The binder, an antibody Fv, covered a surface of short strands and adjoining loops on the bacterial large ribosomal subunit protein uL24, where small nonpolar side chains lay among polar and basic ones.

Target sequence: MRRIRKGDAVAVISGAHKGATGKVLEVLVAKNRVRIEGVATVKRHLKPGRDQKVPQGGIIEKFGTIHMSNVLPIDPSTNKPTRVGFKTLEDGRKVRIAKRSGETLAE

Starting Fv: VH: QVQLVQSGAEVKKPGASVKVSCKASGYTFTNSYMHWVRQAPGQGLEWVGWILFSEDLAFYAQKFRGRVTMTRDTSISTAYMELSRLRSDDTAVYYCAREESLGGFYAFDYWGRGTLVTVSS VL: QAVLTQPPSVSGAPGQRVTISCTGSSSNLDYGNYVHWYQQLPGTAPKLLIYGNNKRPSGVPDRFSGSKSGTSASLAITGLQAEDEADYYCQSDLFLKSSYVFGGGTQLTVL

Here is the predicted structure of the unmutated complex.
């Protein structure tokens, strides 16, 4: 069961991007990394006609990956990063919980 | 009963670092957050960041990332804020403030008296 | 960047009612956030005055009241007294960003 899921609001709690927040766009399971909107951005200057996807050129943004060990989901009830626990519901389903508040995290 | 006692005023030159302390007493702080808020002379309040007492976990306003470090020593119930590469516009009173749940609402209910940091050549 | 906008100053005569507004800058202030108010008397640390939009901590007179609608909040002071002369700050969190913001502050003058 994964701690971090696509669509989570997360905070970067260690490493070069400590303090950044954003939505998880992609989970790279094999590498234990995530891509977070607005985090580890690199601006690239594309010349006109060099890239068919951006024929006018200009400045584009790309988001790098962050190792999952550096990221925690944000608990909406406290607005703080939270460690994740797992709870088995009466019907046998497992859900993520925010450990400090006990609240169920989305999905 | 809750008390937040801050260290004394500091005078620093540009480029130096300062470390301000805030000793907490009168409550259980293993699940509490300590915020740092500064106020330049004649200016408003500016949030700097927070630290969780129970773990070495801190979060900083984007403006201060790379220059501020918040730490704590749980054995003496003290939070610290260190600001490096000081410039004249870092001259301010630096407050610590406790965040606490008041009926499920999280507000800064107790504040230290402030520590004046003056940065001048 | 998120901004909470307050008028720089307001004034009133003793006994009158004054209000202080606090408005989120553009659409980047979340509606689910609570607004808190702090009073700062000259030369002192801020003090919690209103929390959770409209609640008073113990010891705050009921002539202080707060409200919030959408991205706009208001502090009202009725029966204005000389001791109310202070700076007033609104504050909120930045939802799902683990960050916090204060308004620019409002200087209240009692005439």
């Amino acid at each position: 069961m994964r701690r971090i899921r696509k669509g989570d609001a997360v905070a970067v709690i260690s490493g070069a991007h400590k303090g950044a927040t954003g939505k998880v766009l992609e989970v790279l399971v094999a590498k234990n990394r995530v891509r977070i909107e607005g985090v580890a951005t690199v601006k690239r200057h594309l010349k006109p006609g060099r890239d068919q996807k951006v024929p006018q050129g200009g400045i584009i943004e790309k988001f790098g990956t962050i190792h999952m060990s550096n990221v925690l989901p944000i608990d909406p009830s406290t607005n703080k990063p939270t460690r994740v626990g797992f709870k088995t519901l009466e019907d046998g389903r497992k859900v993520r919980i925010a450990k400090r508040s006990g609240e169920t995290l989305a999905e | 009963q809750v008390q937040l006692v801050q260290s004394g005023a500091e005078v620093k030159k540009p480029g130096a670092s300062v470390k301000v302390s805030c000793k907490a007493s009168g409550y259980t702080f293993t699940n509490s957050y300590m915020h740092w808020v500064r106020q330049a002379p004649g200016q408003g309040l500016e949030w700097v960041g927070w630290i969780l007492f129970s773990e070495d976990l801190a979060f900083y306003a984007q403006k201060f990332r790379g220059r501020v470090t918040m730490t704590r020593d749980t054995s003496i119930s003290t939070a610290y804020m260190e600001l490096s590469r000081l410039r004249s516009d870092d001259t301010a009173v630096y407050y610590c403030a406790r965040e606490e749940s008041l009926g499920g609402f999280y507000a800064f209910d107790y504040w230290g008296r402030g520590t004046l940091v003056t940065v001048s050549s | 960047q998120a901004v909470l906008t307050q008028p720089p100053s307001v004034s009133g005569a003793p006994g009158q009612r004054v209000t202080i507004s606090c408005t989120g800058s553009s659409s980047n202030l979340d509606y689910g956030n609570y607004v808190h108010w702090y009073q700062q008397l000259p030369g002192t640390a801020p003090k919690l005055l209103i929390y959770g939009n409209n609640k008073r901590p113990s010891g705050v007179p009921d002539r202080f009241s707060g409200s919030k609608s959408g991205t706009s909040a208001s502090l009202a002071i009725t029966g204005l007294q000389a001791e109310d002369e202070a700076d007033y700050y609104c504050q909120s969190d930045l939802f799902l960003k683990s960050s916090y913001v204060f308004g620019g502050g409002t200087q209240l003058t009692v005439l």

At the outset, the heavy chain met target Lys80, Pro81 and Arg100, while the light-chain CDR-L3 loop lay against target Ala9, Pro76 and Asn79. Residues were numbered sequentially along each chain. All structures and binding outcomes were computed predictions, with no experimental measurement behind them.

## Step 1

Light-chain p.Lys97Asp, when placed in the starting design, was predicted to be highly unfavorable to binding and was discarded. Lys97 had hydrogen-bonded to target Asn79 through its backbone, and the variant could not be placed reliably on the target. Aspartate retains those backbone atoms, so this contact alone did not explain the cost of reversing the charge.

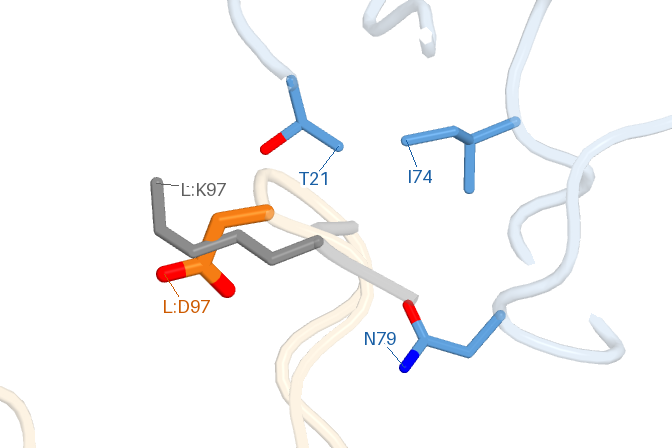
Light-chain p.Lys97Asp, with the old side chain gray, the new one orange, and target Thr21, Ile74 and Asn79 blue. Here and below, any dashes link polar atoms that lie close in one sampled model; the text goes by what most predictions agree on, which may be fewer bonds.

## Step 2

The variant combining heavy-chain p.Thr30Gln/p.Trp50Glu with light-chain p.Tyr100His was predicted to bind far less strongly than the starting design, which remained the current lead. No dependable binding mode emerged. Heavy-chain Thr30 had only grazed target Arg100, whereas Trp50 had rested on target Lys80 and Pro81, and light-chain Tyr100 had hydrogen-bonded to that lysine. Disturbing its aromatic surroundings was a plausible cause.

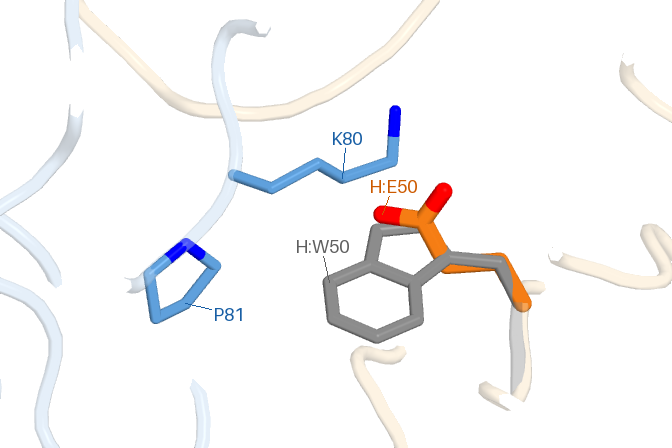
Heavy-chain p.Trp50Glu, superimposed on the earlier pose, with target Lys80 and Pro81.

## Step 3

The binder with light-chain p.Asp93Asn was predicted to outbind the current lead and replaced it. Both side chains lay against target Asn79. Asparagine preserves the shape of aspartate but is uncharged, which may have made it less costly to bury beside the target's amide.

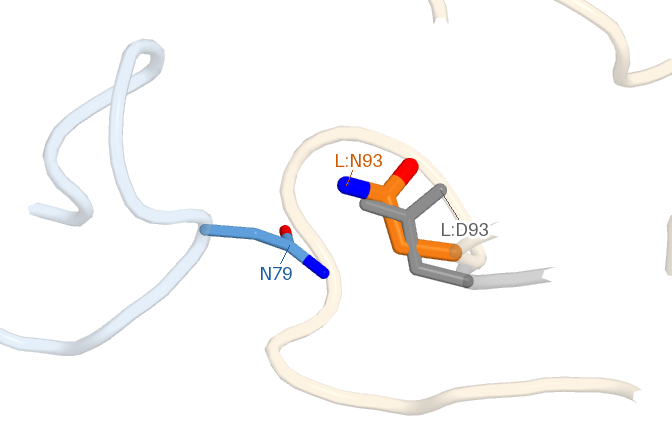
Light-chain p.Asp93Asn beside target Asn79.

## Step 4

Following heavy-chain p.Tyr33Phe and light-chain p.Leu96Phe/p.Ser98Met, the modelled complex was less stable, and the set was dropped. Heavy-chain Phe33 touched target Lys80 and Arg100. Light-chain Met98 exchanged serine's side-chain hydrogen bond to target Asn79 for packing against Ala11, Ile74, Lys80 and Pro81. However, light-chain residue 96 lost target Pro76, and light-chain Lys97 lost its backbone bond to Asn79. No substitution could be blamed individually.

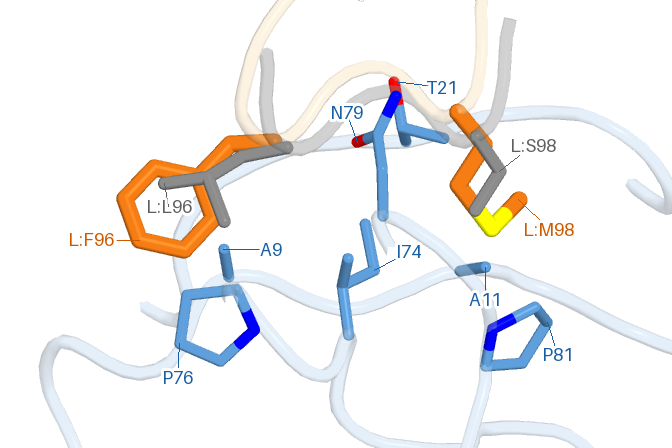
Light-chain p.Leu96Phe/p.Ser98Met with target residues including Ala9, Ala11, Ile74 and Asn79.

## Step 5

In the current lead, light-chain p.Asn93Thr was computed to be unfavorable to binding, so asparagine stayed. Threonine still contacted target Asn79, but its shorter, branched side chain may have fitted less well than the amide.

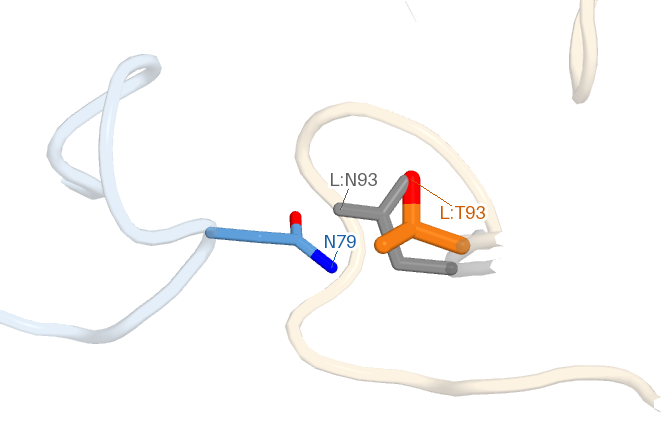
Light-chain p.Asn93Thr beside target Asn79.

## Step 6

The light-chain p.Phe95Ile/p.Ser98Met/p.Ser99Ala variant was predicted to bind more strongly and became the current lead. Where Phe95 had met only target Pro76, isoleucine also reached Ile74 and Asn79. Light-chain Met98 gave up serine's hydrogen bonds and spread across target Ala11, Thr21, Ile74, Lys80 and Pro81, while light-chain Ala99 preserved a backbone bond to Asn79. Fuller nonpolar packing probably outweighed the loss of heavy-chain contacts with target Ile13 and Arg100.

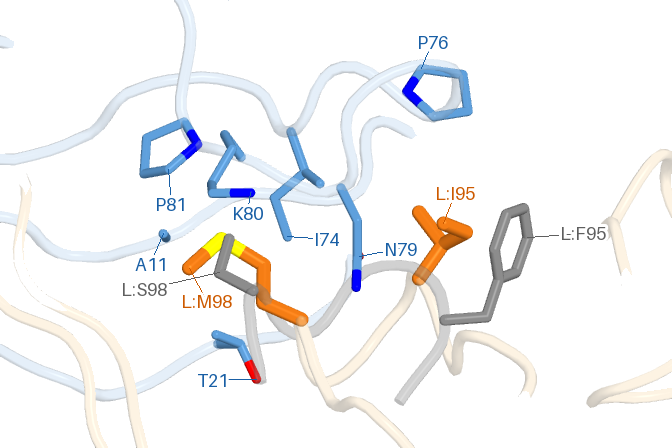
Light-chain p.Phe95Ile/p.Ser98Met with target residues including Ala11, Ile74, Pro76 and Pro81.

## Step 7

The binder with light-chain p.Asn33Lys/p.Leu94His outbound the current lead in the prediction and was carried forward. Neither residue at position 33 engaged the target consistently, and histidine, like leucine, only brushed target Asn79. Elsewhere, heavy-chain Arg65 gained contact with target Ala20, and light-chain Met98 with Asn79, suggesting an indirect effect.

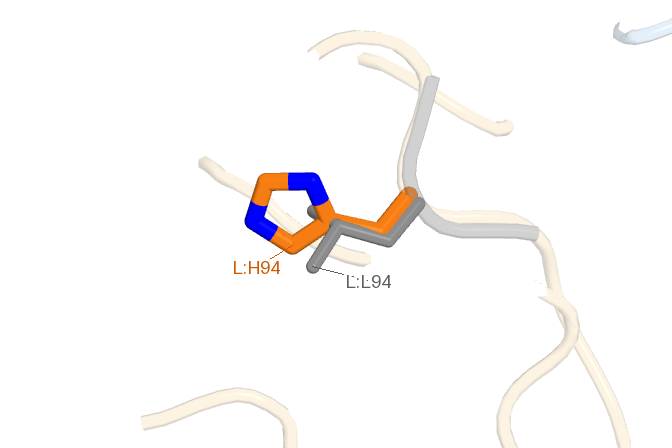
Light-chain p.Leu94His, with no target residue near enough to be drawn.

## Step 8

Following heavy-chain p.Tyr33Phe and light-chain p.Lys97Gly, the complex was predicted to be less stable, and neither was kept. Heavy-chain Phe33 retained target Lys80 and added Arg100, but heavy-chain Tyr106 lost target Ser77. Light-chain residue 97 stayed in marginal contact with target Thr21. The missing hydroxyl or a loop loosened by glycine could have been responsible.

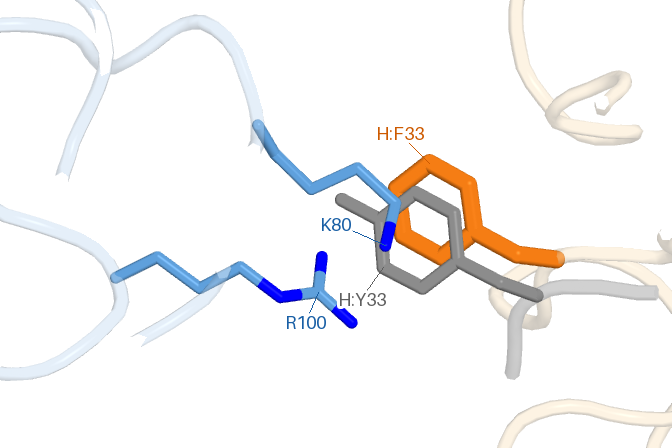
Heavy-chain p.Tyr33Phe with target Lys80 and Arg100.

## Step 9

Heavy-chain p.Tyr33Gln and light-chain p.Leu96Val/p.Tyr100Asn were together predicted to be very unfavorable to binding and were rejected. The variant had no well-defined placement. Heavy-chain Tyr33 had flanked target Lys80, and light-chain Leu96 had covered target Ala9 and Lys23. Light-chain Tyr100 had hydrogen-bonded to target Lys80 and the backbone of Thr78 and Asn79. The smaller replacements may have fallen short of these partners.

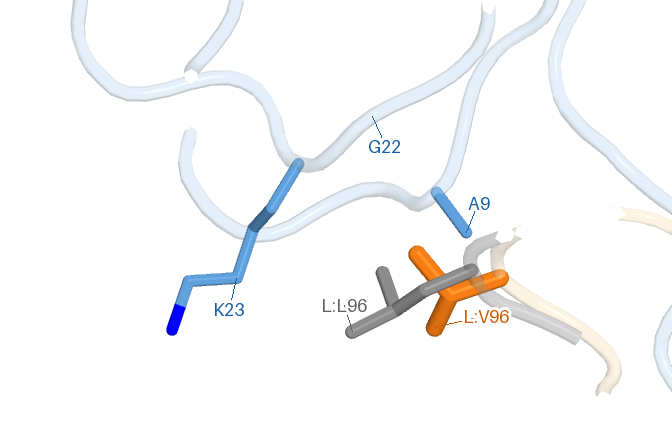
Light-chain p.Leu96Val with target Ala9, Gly22 and Lys23.

## Step 10

The light-chain p.His94Leu/p.Met98Ser/p.Ala99Ser variant was expected to bind less strongly than the current lead and was set aside. These reversions left the contacts at positions 94 and 99 unchanged. Ser98 touched target Ile74 and hydrogen-bonded to the Asn79 backbone, but lacked methionine's reach to Ala11, Lys80 and Pro81. Light-chain Leu96 also lost its backbone bond to target Thr21. Reduced packing was a likely contributor, although position 98 was not tested alone.

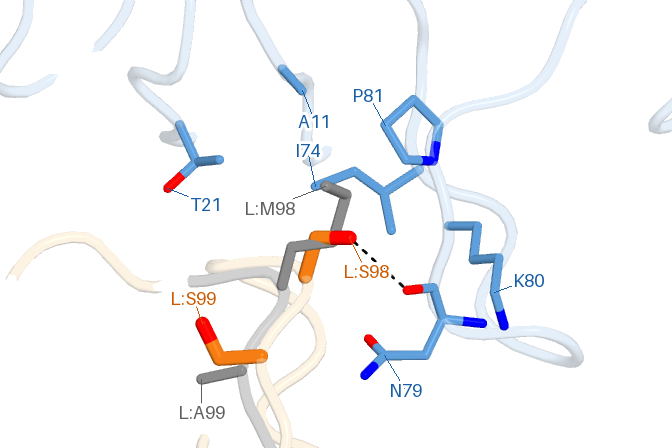
Light-chain p.Met98Ser/p.Ala99Ser with target residues including Ala11, Ile74, Asn79 and Lys80.

## Step 11

The binder with light-chain p.Leu96Phe roughly matched the current lead in predicted binding, and leucine was retained. Phenylalanine preserved the packing against target Ala9 and Lys23 and the backbone bond to Thr21, adding a main-chain bond with Gly22. The site apparently accommodated either large hydrophobic residue.

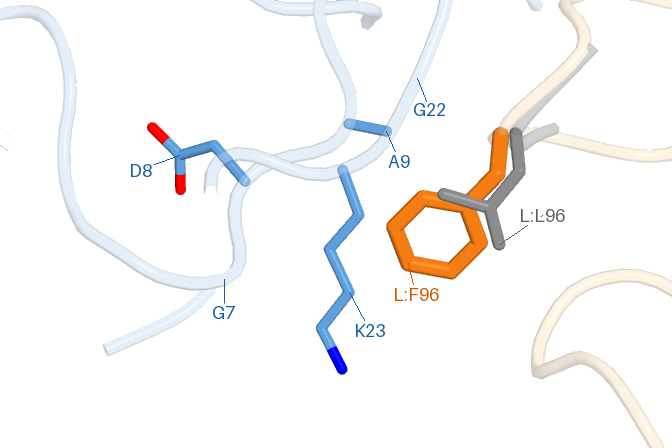
Light-chain p.Leu96Phe with target residues including Ala9, Gly22 and Lys23.

## Step 12

Following heavy-chain p.Glu99Phe and light-chain p.Asn93Phe/p.Lys97Val, the computed complex was far less stable, leaving the current lead in place. The variant's orientation was uncertain. Replacing heavy-chain Glu99 removed a salt bridge to target Lys80, and a bulky ring at light-chain position 93 may have crowded target Asn79. Light-chain Lys97 had scarcely reached target Thr21, but valine could have altered the loop.

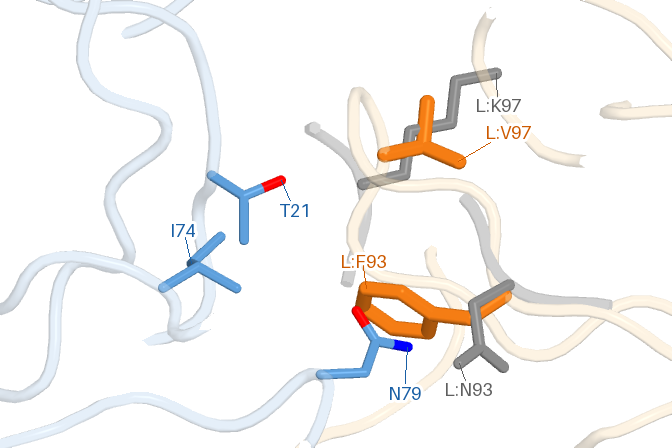
Light-chain p.Asn93Phe/p.Lys97Val, superimposed on the earlier pose, with target Thr21, Ile74 and Asn79.

## Step 13

Heavy-chain p.Asp109Gly seemed inconsequential for predicted binding and was not adopted. Consistent with this, neither aspartate nor glycine at this CDR-H3 position made persistent contact with the target.

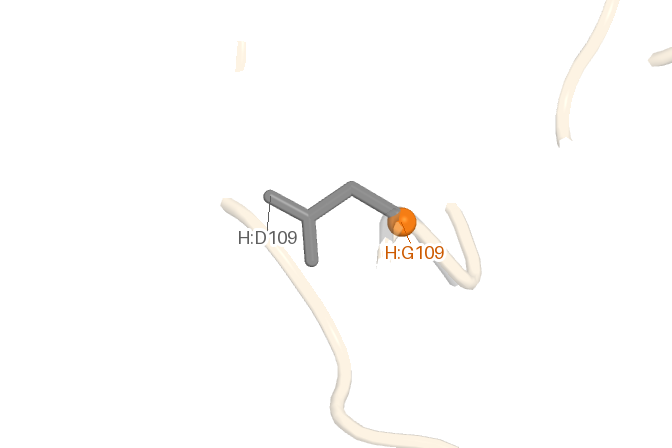
Heavy-chain p.Asp109Gly, with no target residue close enough to appear.

## Step 14

The variant carrying heavy-chain p.Tyr33Arg and light-chain p.Tyr100Asp was predicted to bind much less strongly than the current lead and was discarded. It yielded no trustworthy arrangement on the target. Both tyrosines had contacted target Lys80. Arginine may have repelled that lysine, while aspartate, despite its complementary charge, was probably too short to reproduce tyrosine's hydrogen bonds.

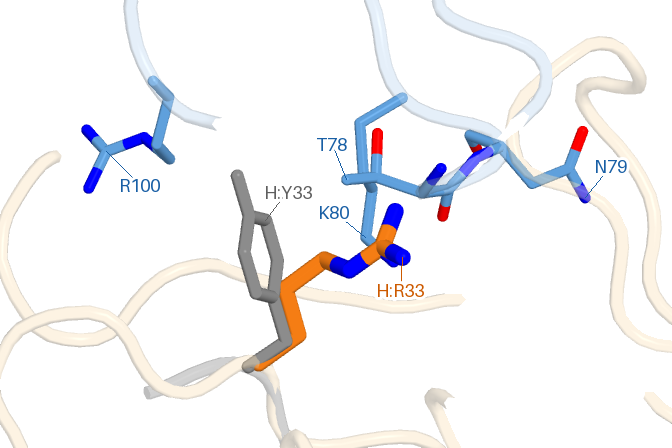
Heavy-chain p.Tyr33Arg, superimposed on the earlier pose, with target Thr78, Asn79, Lys80 and Arg100.

## Step 15

The binder with heavy-chain p.Trp50Asp/p.Leu52Asp was predicted to underperform the current lead and was not retained. Asp50 only skimmed target Lys80, where tryptophan had covered both it and Pro81, and heavy-chain residue 52 lost a faint contact with target Arg100. Added negative charge apparently could not replace aromatic packing, even though heavy-chain Leu57 gained contacts with target Ile13 and Lys18.

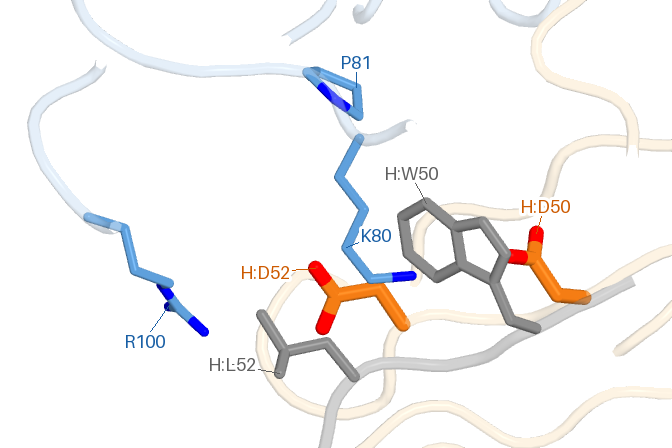
Heavy-chain p.Trp50Asp/p.Leu52Asp with target Lys80, Pro81 and Arg100.

## Resulting design

The best design was the lead from step 7, carrying light-chain p.Asn33Lys/p.Asp93Asn/p.Leu94His/p.Phe95Ile/p.Ser98Met/p.Ser99Ala and an unchanged heavy chain. It was predicted to bind far better than the starting design, with a confidently modelled interface.

Final Fv: VH: QVQLVQSGAEVKKPGASVKVSCKASGYTFTNSYMHWVRQAPGQGLEWVGWILFSEDLAFYAQKFRGRVTMTRDTSISTAYMELSRLRSDDTAVYYCAREESLGGFYAFDYWGRGTLVTVSS VL: QAVLTQPPSVSGAPGQRVTISCTGSSSNLDYGKYVHWYQQLPGTAPKLLIYGNNKRPSGVPDRFSGSKSGTSASLAITGLQAEDEADYYCQSNHILKMAYVFGGGTQLTVL

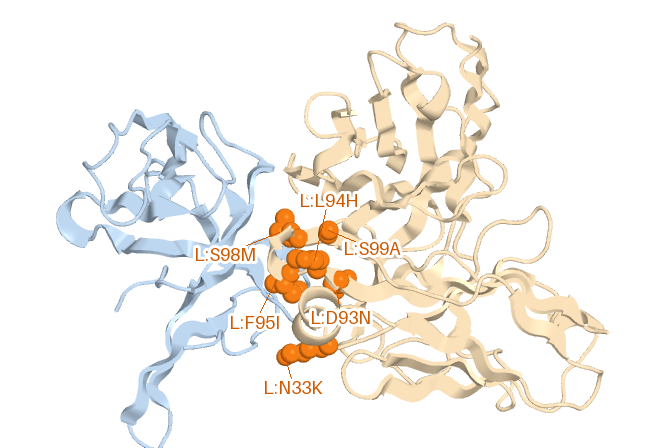
The final complex, with the target pale blue, the binder pale orange and the substituted side chains as orange spheres.

The predictions favored an interface built around target Asn79 and Lys80. The lysine was held by aromatic heavy-chain Tyr33 and Trp50, acidic heavy-chain Glu99 and hydrogen-bonding light-chain Tyr100. Beside target Asn79, the preferred light chain offered a neutral amide at position 93 and a backbone hydrogen bond from position 99. Hydrophobic light-chain residues covered the neighboring surface: Ile95 at target Ile74 and Pro76, leucine or phenylalanine at position 96 against target Ala9 and Lys23, and the long Met98 among target Ala11, Ile74 and Pro81.

Single substitutions argued against aspartate or threonine at light-chain position 93, and strongly against aspartate at 97. On the less specific evidence of combined substitutions, the predictions also disfavored shortening light-chain Met98, removing the salt bridge to target Lys80, or exchanging the aromatic residues around that lysine for polar or charged ones.